User: How does an antibody grip a site where exposed nonpolar side chains sit among charged loop residues? The target is Replication factor A protein 3 from Puccinia, possibly just one domain of it, and the binder is an Fv.

Target: MDVPTPRVSSSLLGQYVGQVVRISGKVISLSPELLIESSDGGQVTVGDSAACGTEITDEFIELVAKVETETRVKALDCSNLGDKYDLKLAQAVVDIIHNPNLRCERAPCF

Starting design: VH: QVQLQESGPGLVKPSETLSLTCTVSGFSVSEYYQHWVRQAPGKGLEWLGVITYTGKTHYNTPFTSRLTISVDTSKNQFSLKLSSVTAADTAVYYCARFDPGQSYHWGQGTLVTVSS VL: EIVLTQSPDFQSVTPKEKVTITCRASQSVSDRLHWYQQKPDQSPKLLIKHADDLLSGIPSRFSGSGSGTDFTLTINSLEAEDAATYYCQQVKSKPKTFGQGTKLEIK

The two are predicted to dock like this:
């Protein structure tokens, strides 16, 4: 049962409702709630972002979050990724992880 | 175009309250982070505090009992009040805005002199 | 509170020379350090964010390096217009403190 928290993009959220995921994105707005653009271009509303304890200072962030709906998560942890983070590369990683032909035999490689 | 402009009295008597307003344009004062920084004549920059997009404030330790930062969203302004001032509070006061992923924006600064 | 100590406090330099300014933090700030330039009677101008990210419009002769506690601002081939006071600022934690400044003058 030692499975890493899955990395997802917005299109995968519906498959993970009730689960904790990692999701990266570009900060769109901080008020009234945190809104990010996921690596696949979809928008995700982030509840409880103030409870993370991390000040959001960068254009790109990574969240550890519990999925509530196809478009909404509840933040558990936030990390700043800088202003040069490559979302296109981030999406390629997500695509590899979730491609059945490329998955590691017993657990996700990432 | 993002602009910040400080305004307020240039002269304040000792023991009174220094009050400044920063008027912002090109963005909403209720988004991201609004800062106050000061610089005593011939000295370095001193961070005073911030008000966040949630309305929470955080003040530099020496100022926690004297400093209030607030926002007036209807006027697109944020303000600073520093109580019980002394000559040591004479400085150029800057308002500044920090946006994730954006350039930092500074006002032009306004000199406040504390003198009897 | 994280204290930033800059070195040197003052430097008189010849145009076209390489200038190095250091900033040392009292505890790790990872890469959360900014560099500002301030000319007399002007507001500070951000040059470099996050230790090494040169802002758009800043001349390429400016560069930054470092992580953790030790940071460096470098000006390759100093120009006369670079005479100013330079500040580092840590943005890892509140209060977002500044170094004491380094004044550069042209010989």
């Amino acid at each position: 049962m030692d499975v890493p928290t899955p990395r997802v993009s917005s299109s995968l959220l519906g498959q993970y409702v009730g689960q904790v995921v990692r999701i990266s994105g570009k900060v769109i707005s901080l008020s009234p709630e945190l809104l990010i653009e996921s690596s696949d271009g979809g928008q995700v509303t982030v509840g409880d972002s103030a409870a993370c304890g991390t000040e959001i200072t960068d254009e790109f962030i990574e969240l550890v979050a519990k999925v509530e709906t196809e478009t909404r998560v509840k933040a558990l942890d936030c990390s700043n990724l800088g202003d040069k983070y490559d979302l296109k590369l981030a999406q390629a990683v997500v695509d590899i992880i979730h491609n059945p032909n490329l998955r590691c035999e017993r657990a996700p490689c990432f | 175009q993002v602009q910040l402009q400080e305004s307020g009295p240039g002269l304040v008597k000792p023991s009174e309250t220094l009050s400044l307003t920063c008027t912002v344009s090109g963005f909403s004062v209720s988004e991201y982070y609004q800062h106050w920084v000061r610089q005593a004549p011939g000295k370095g920059l001193e961070w005073l505090g911030v008000i966040t997009y949630t309305g929470k404030t955080h003040y530099n330790t020496p100022f926690t009992s004297r400093l209030t930062i607030s926002v007036d969203t209807s006027k697109n302004q944020f303000s600073l009040k520093l109580s019980s001032v002394t000559a040591a509070d004479t400085a150029v006061y800057y308002c500044a805005r920090f946006d994730p992923g954006q350039s930092y924006h500074w006002g032009q600064g306004t000199l406040v002199t504390v003198s009897s | 509170e994280i204290v930033l100590t800059q070195s040197p406090d003052f430097q008189s330099v010849t145009p076209k020379e390489k200038v190095t300014i250091t900033c040392r933090a009292s505890q790790s700030v990872s890469d959360r350090l900014h560099w500002y330039q301030q000319k007399p009677d002007q507001s500070p101008k951000l040059l470099i964010k996050h230790a090494d990210d040169l802002l758009s419009g800043i001349p390429s002769r400016f560069s930054g390096s470092g992580s953790g506690t030790d940071f460096t601002l470098t000006i390759n081939s100093l120009e006369a217009e670079d005479a100013a006071t330079y500040y580092c600022q840590q943005v890892k934690s509140k209060p977002k403190t500044f170094g004491q400044g380094t004044k550069l003058e042209i010989k």

Model: It has to cover the nonpolar surface while giving partners to any charges it takes out of water. Here V27, I28 and L30 lie near a loop carrying E55, D58 and E59, with D83 and K84 also at the site. Target residues have no prefix, H: and L: mark the binder's heavy and light chains, and numbering runs sequentially along each, not by an antibody scheme. Every structure and binding outcome here comes from computation, not experiment.

User: Does H:Y33→S together with H:Y53→E tend to improve or spoil binding?

Model: It is predicted to spoil it badly. In the starting design, H:Y33 in CDR-H1 lies against L30, E55 and I56 and hydrogen-bonds to the I56 backbone, while H:Y53 in CDR-H2 also covers L30. The mutant has no reliable pose. Removing both rings plausibly uncovers that leucine, but the cost cannot be split between the mutations.

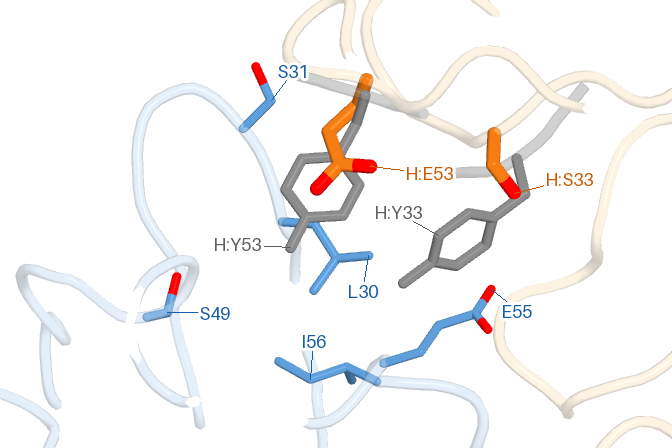
H:Y33→S and H:Y53→E laid onto the earlier pose, with old side chains gray, new ones orange, and target residues including L30, E55 and I56 blue. In every panel, a dashed line is a polar contact in that particular model; some don't hold up in repeat predictions, and the text doesn't count them.

User: Gain, loss or no change from H:P100→S?

Model: A large predicted loss. This CDR-H3 proline rests on T57 and D58, and with serine the complex cannot be placed with confidence. A small polar side chain may be a poor substitute for the ring's nonpolar surface.

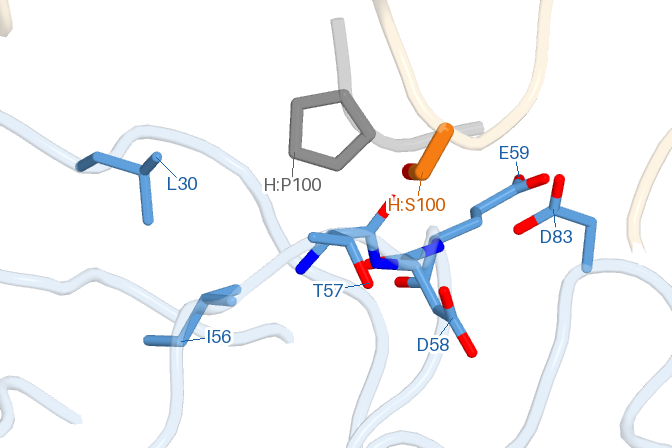
H:P100→S laid onto the earlier pose, near target I56, T57 and D58.

User: Assess whether H:G101→E with L:K96→R is likely to gain or lose affinity.

Model: It is expected to lose a great deal. H:G101 in CDR-H3 only grazes T57, D58, E59 and D83, while L:K96 in CDR-L3 forms a salt bridge with E55. No dependable pose emerges. Glutamate may be repelled by those acidic neighbours, though the arginine could also contribute despite keeping the charge.

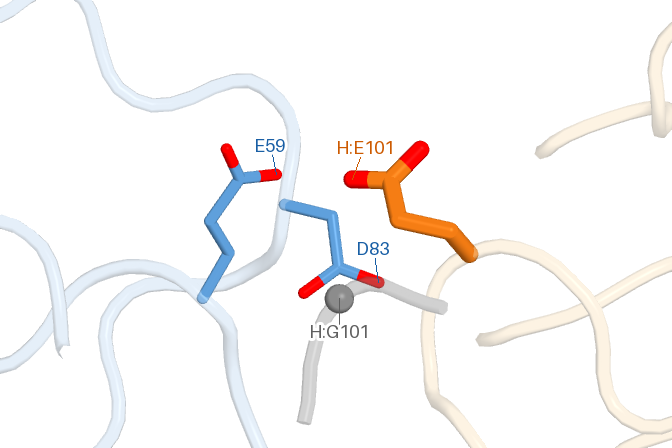
H:G101→E laid onto the earlier pose, near target E59 and D83.

User: Say we put H:P100→N into the binder. Gain, loss or no real change?

Model: A large loss, as modelled. Proline's packing on T57 and D58 gives way to an uncertain binding mode. Asparagine is bigger than serine yet also fares badly, suggesting that polar groups suit this spot poorly.

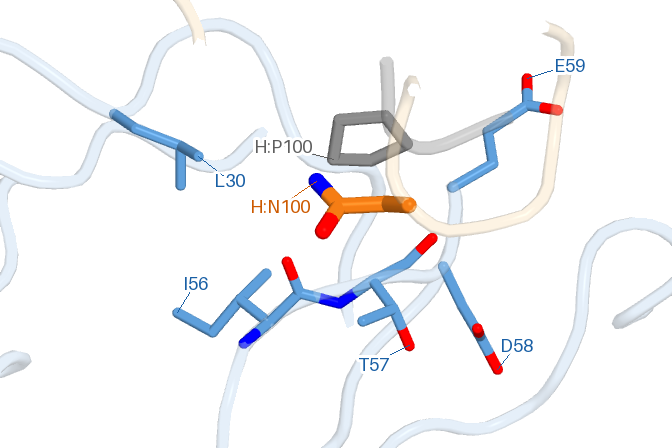
H:P100→N laid onto the earlier pose, near target T57, D58 and E59.

User: Does H:P100→Y tend to improve or spoil binding?

Model: The prediction is that it spoils it. No trustworthy contacts replace those of proline with T57 and D58. Tyrosine offers plenty of surface for packing, but its long, flat side chain may not fit here.

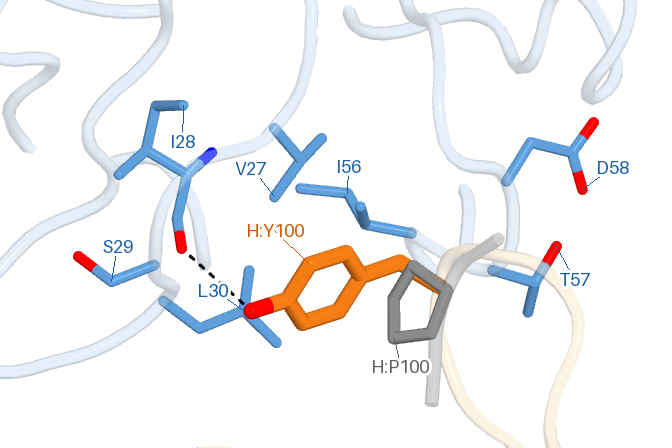
H:P100→Y with target V27, L30, T57 and D58.

User: Gain, loss or no change from L:D53→W?

Model: A large computed loss. L:D53 in CDR-L2 sits against K84 and forms a salt bridge with it. Tryptophan is bulky and cannot pair with that charge, which may explain the result, although the mutant's pose is unresolved.

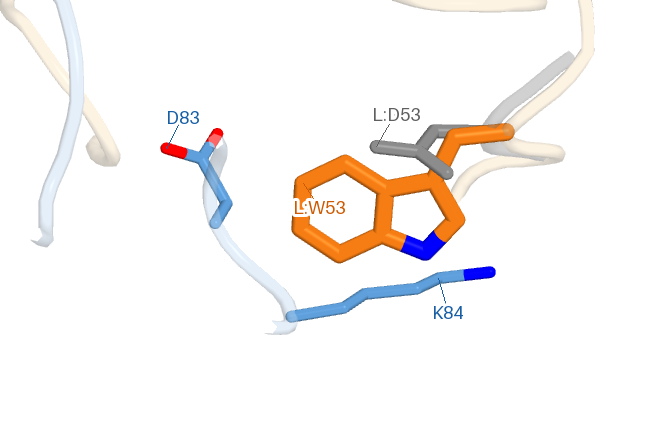
L:D53→W laid onto the earlier pose, near target D83 and K84.

User: Is H:P100→I likely to gain or lose affinity?

Model: Likely neither; predicted affinity holds. Isoleucine keeps the contacts with T57 and D58 and reaches V27, L30, I56 and E59, but H:F98 loses its packing on T57. Alongside serine, asparagine and tyrosine, this suggests that a moderately sized aliphatic side chain matters more than proline's rigidity. The starting sequence remains the working design.

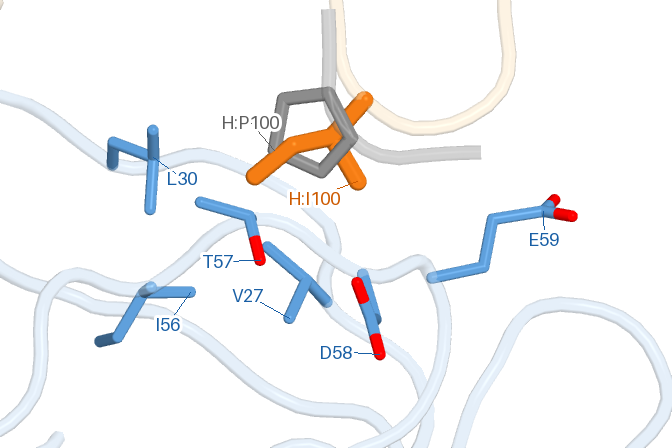
H:P100→I with target V27, L30, I56, T57, D58 and E59.

User: Say we introduce H:Y53→N. Gain, loss or no real change?

Model: A predicted loss. Tyrosine leans on L30, whereas the asparagine mutant has no convincing placement. A short amide probably covers a leucine less well than an aromatic ring does.

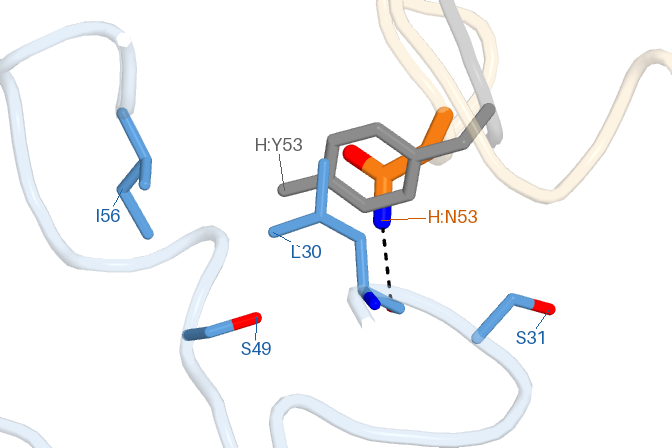
H:Y53→N with target L30, S31 and I56.

User: Would L:R32→Y tend to improve or spoil binding?

Model: It is expected to spoil it. L:R32 in CDR-L1 makes a salt bridge with D58, which a neutral tyrosine cannot supply. The mutant's contacts are uncertain, but the likely lesson is that D58 prefers a positive partner.

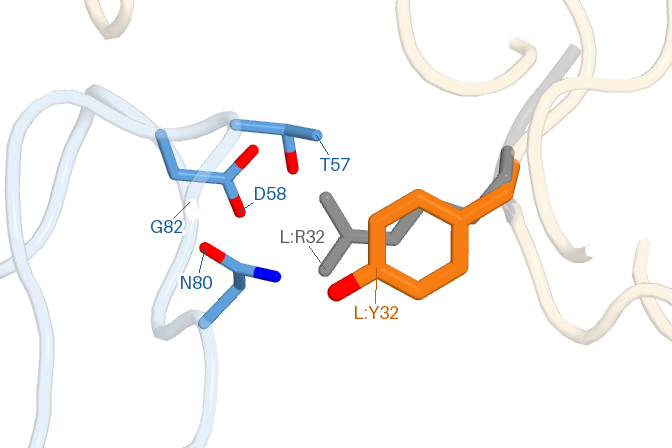
L:R32→Y with target T57, D58 and G82.

User: Gain, loss or no change from H:D99→F?

Model: A large predicted gain. The CDR-H3 aspartate has no lasting target contact, while phenylalanine settles against V27, S29 and L30. Its neighbour H:P100 picks up I56, although H:Y32 stops packing against L30 and H:Y33 against I56. Trading a charge with no target partner for a ring that covers nonpolar surface probably outweighs those losses. H:F99 enters the working design.

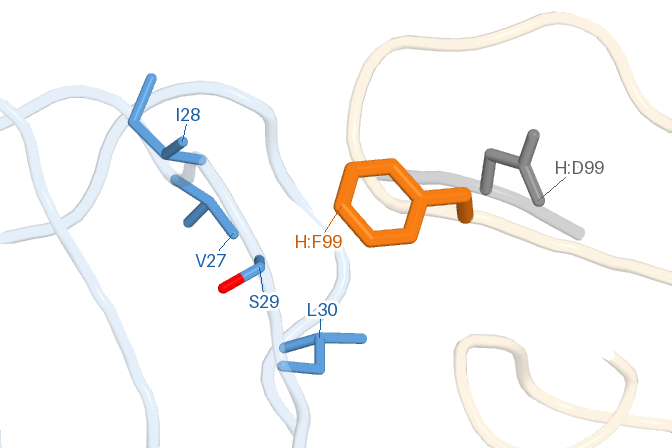
H:D99→F with target V27, I28, S29 and L30.

User: Assess whether adding H:Y53→F and H:F98→M is likely to gain or lose affinity.

Model: Predicted affinity falls sharply. H:F53 still covers L30 but lacks the tyrosine hydroxyl. In CDR-H3, H:F98 rests on T57, whereas methionine merely brushes E55. A new backbone-to-backbone hydrogen bond between H:G101 and T57 does not compensate. The missing ring, the missing hydroxyl or both could be responsible, and neither mutation is kept.

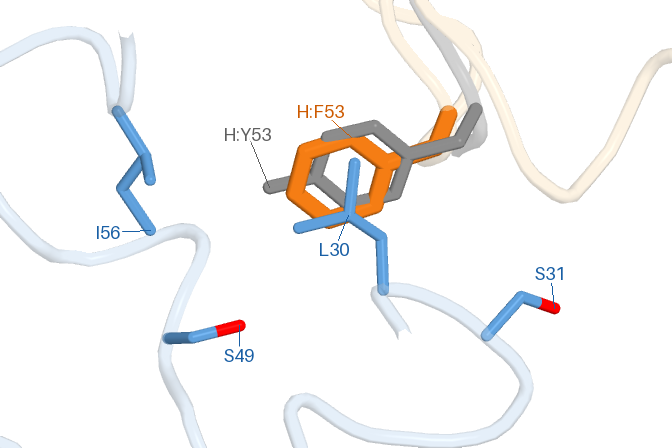
H:Y53→F with target L30, S31 and I56.

User: Say we make H:P100→Y now that H:F99 is present. Gain, loss or no real change?

Model: A large modelled loss. Proline now nestles against L30, I56, T57 and D58, and the tyrosine mutant again lacks a credible pose. Tyrosine fares poorly beside either residue at H:99, consistent with a space unsuited to its ring.

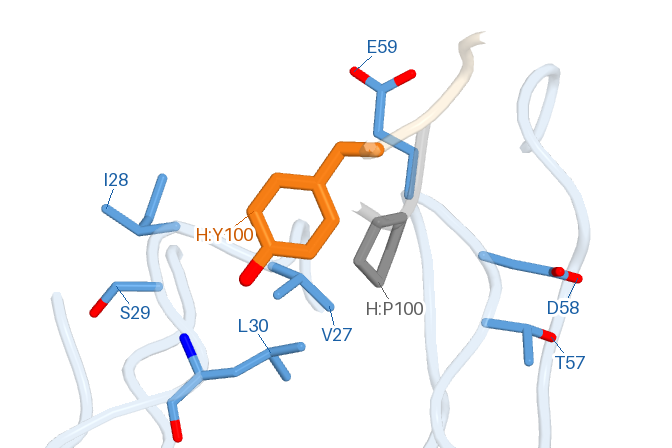
H:P100→Y with target V27, L30, T57, D58 and E59.

User: Does H:E31→Q with L:K94→Y tend to improve or spoil binding?

Model: It is predicted to improve it. H:E31 in CDR-H1 hardly reaches L30, while glutamine hydrogen-bonds to S29 and the backbone of L30 and S31, and lies against S31. L:K94 in CDR-L3, salt-bridged to E55 at the start, only skims it in the working design; tyrosine both packs against it and hydrogen-bonds to it. Meanwhile H:Y33 loses its packing on L30, and L:K96 its salt bridge with E55. Well-placed neutral hydrogen bonds may serve better than loosely engaged charges, but neither mutation can be credited alone. Both join the working design.

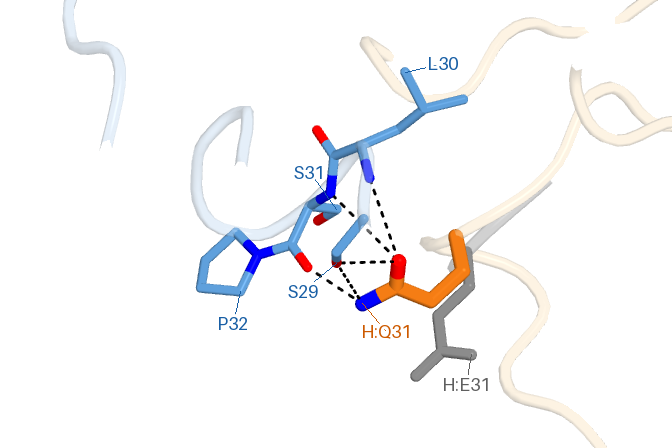
H:E31→Q with target S29, L30, S31 and P32.

User: Gain, loss or no change from H:Y32→G?

Model: A computed gain. This CDR-H1 tyrosine starts out touching L30 and hydrogen-bonding to the I28 backbone, but holds no steady contact in the working design. Glycine scarcely meets L30, so its own contacts explain little. H:Q31 gains packing on S29, hinting that removing the ring lets the loop settle. H:G32 is carried forward.

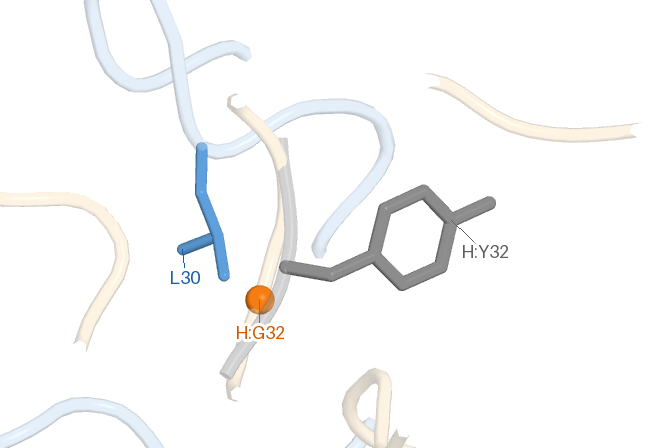
H:Y32→G with target L30.

User: Is H:S30→Q likely to gain or lose affinity?

Model: Likely neither; modelled affinity stays about the same. Serine and glutamine at this CDR-H1 position both make only glancing contact with target S31, so the extra length apparently finds nothing to hold. The working design keeps serine.

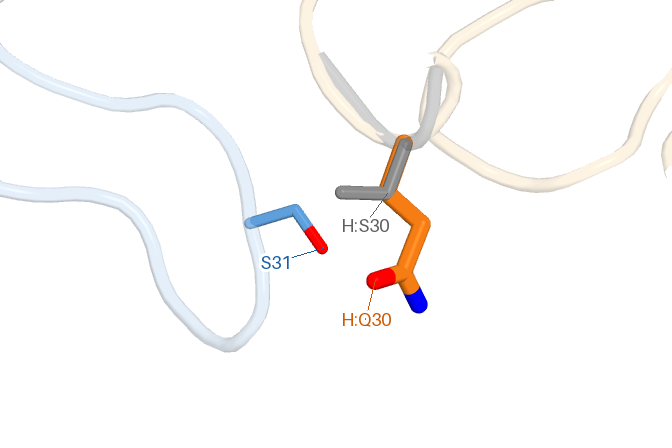
H:S30→Q with target S31.

User: Which design comes out best overall?

Model: The one carrying H:E31→Q, H:Y32→G, H:D99→F and L:K94→Y. It is predicted to bind far better than the start, with a confidently modelled interface.

Final design: VH: QVQLQESGPGLVKPSETLSLTCTVSGFSVSQGYQHWVRQAPGKGLEWLGVITYTGKTHYNTPFTSRLTISVDTSKNQFSLKLSSVTAADTAVYYCARFFPGQSYHWGQGTLVTVSS VL: EIVLTQSPDFQSVTPKEKVTITCRASQSVSDRLHWYQQKPDQSPKLLIKHADDLLSGIPSRFSGSGSGTDFTLTINSLEAEDAATYYCQQVKSYPKTFGQGTKLEIK

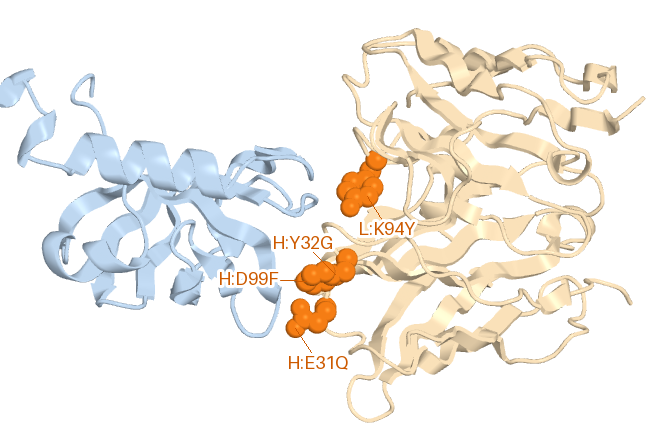
The whole final complex, with the target pale blue, the binder pale orange and side chains that differ from the start as orange spheres.

User: What does this target want from a binder?

Model: The predictions favor a nonpolar centre: phenylalanine at H:99 over V27 and L30, and proline or isoleucine at H:100 against L30, I56, T57 and D58. Aromatic residues surround it in the final model, with H:F98 on T57, H:Y53 on L30 and H:Y33 on E55, and both tyrosines hydrogen-bond to the I56 backbone. The case for H:Y33 and H:F98 rests on contacts and paired mutations.

Around that centre, they favor matched polar partners. H:Q31 bonds to the stretch from S29 to S31, helped perhaps by glycine at H:32, while L:Y94 and H:H58 hydrogen-bond to E55. Positive L:R32 and framework L:K49 pair with D58 and D83 respectively. L:D52 now makes the salt bridge to K84, while L:D53 packs against that lysine despite sitting near the like charge of D83.

The predictions argue against small polar residues or tyrosine at H:100, a short amide at H:53, and aromatic replacements for L:R32 or L:D53. More tentatively, they also disfavor an acid at H:101, beside the target's acidic loop.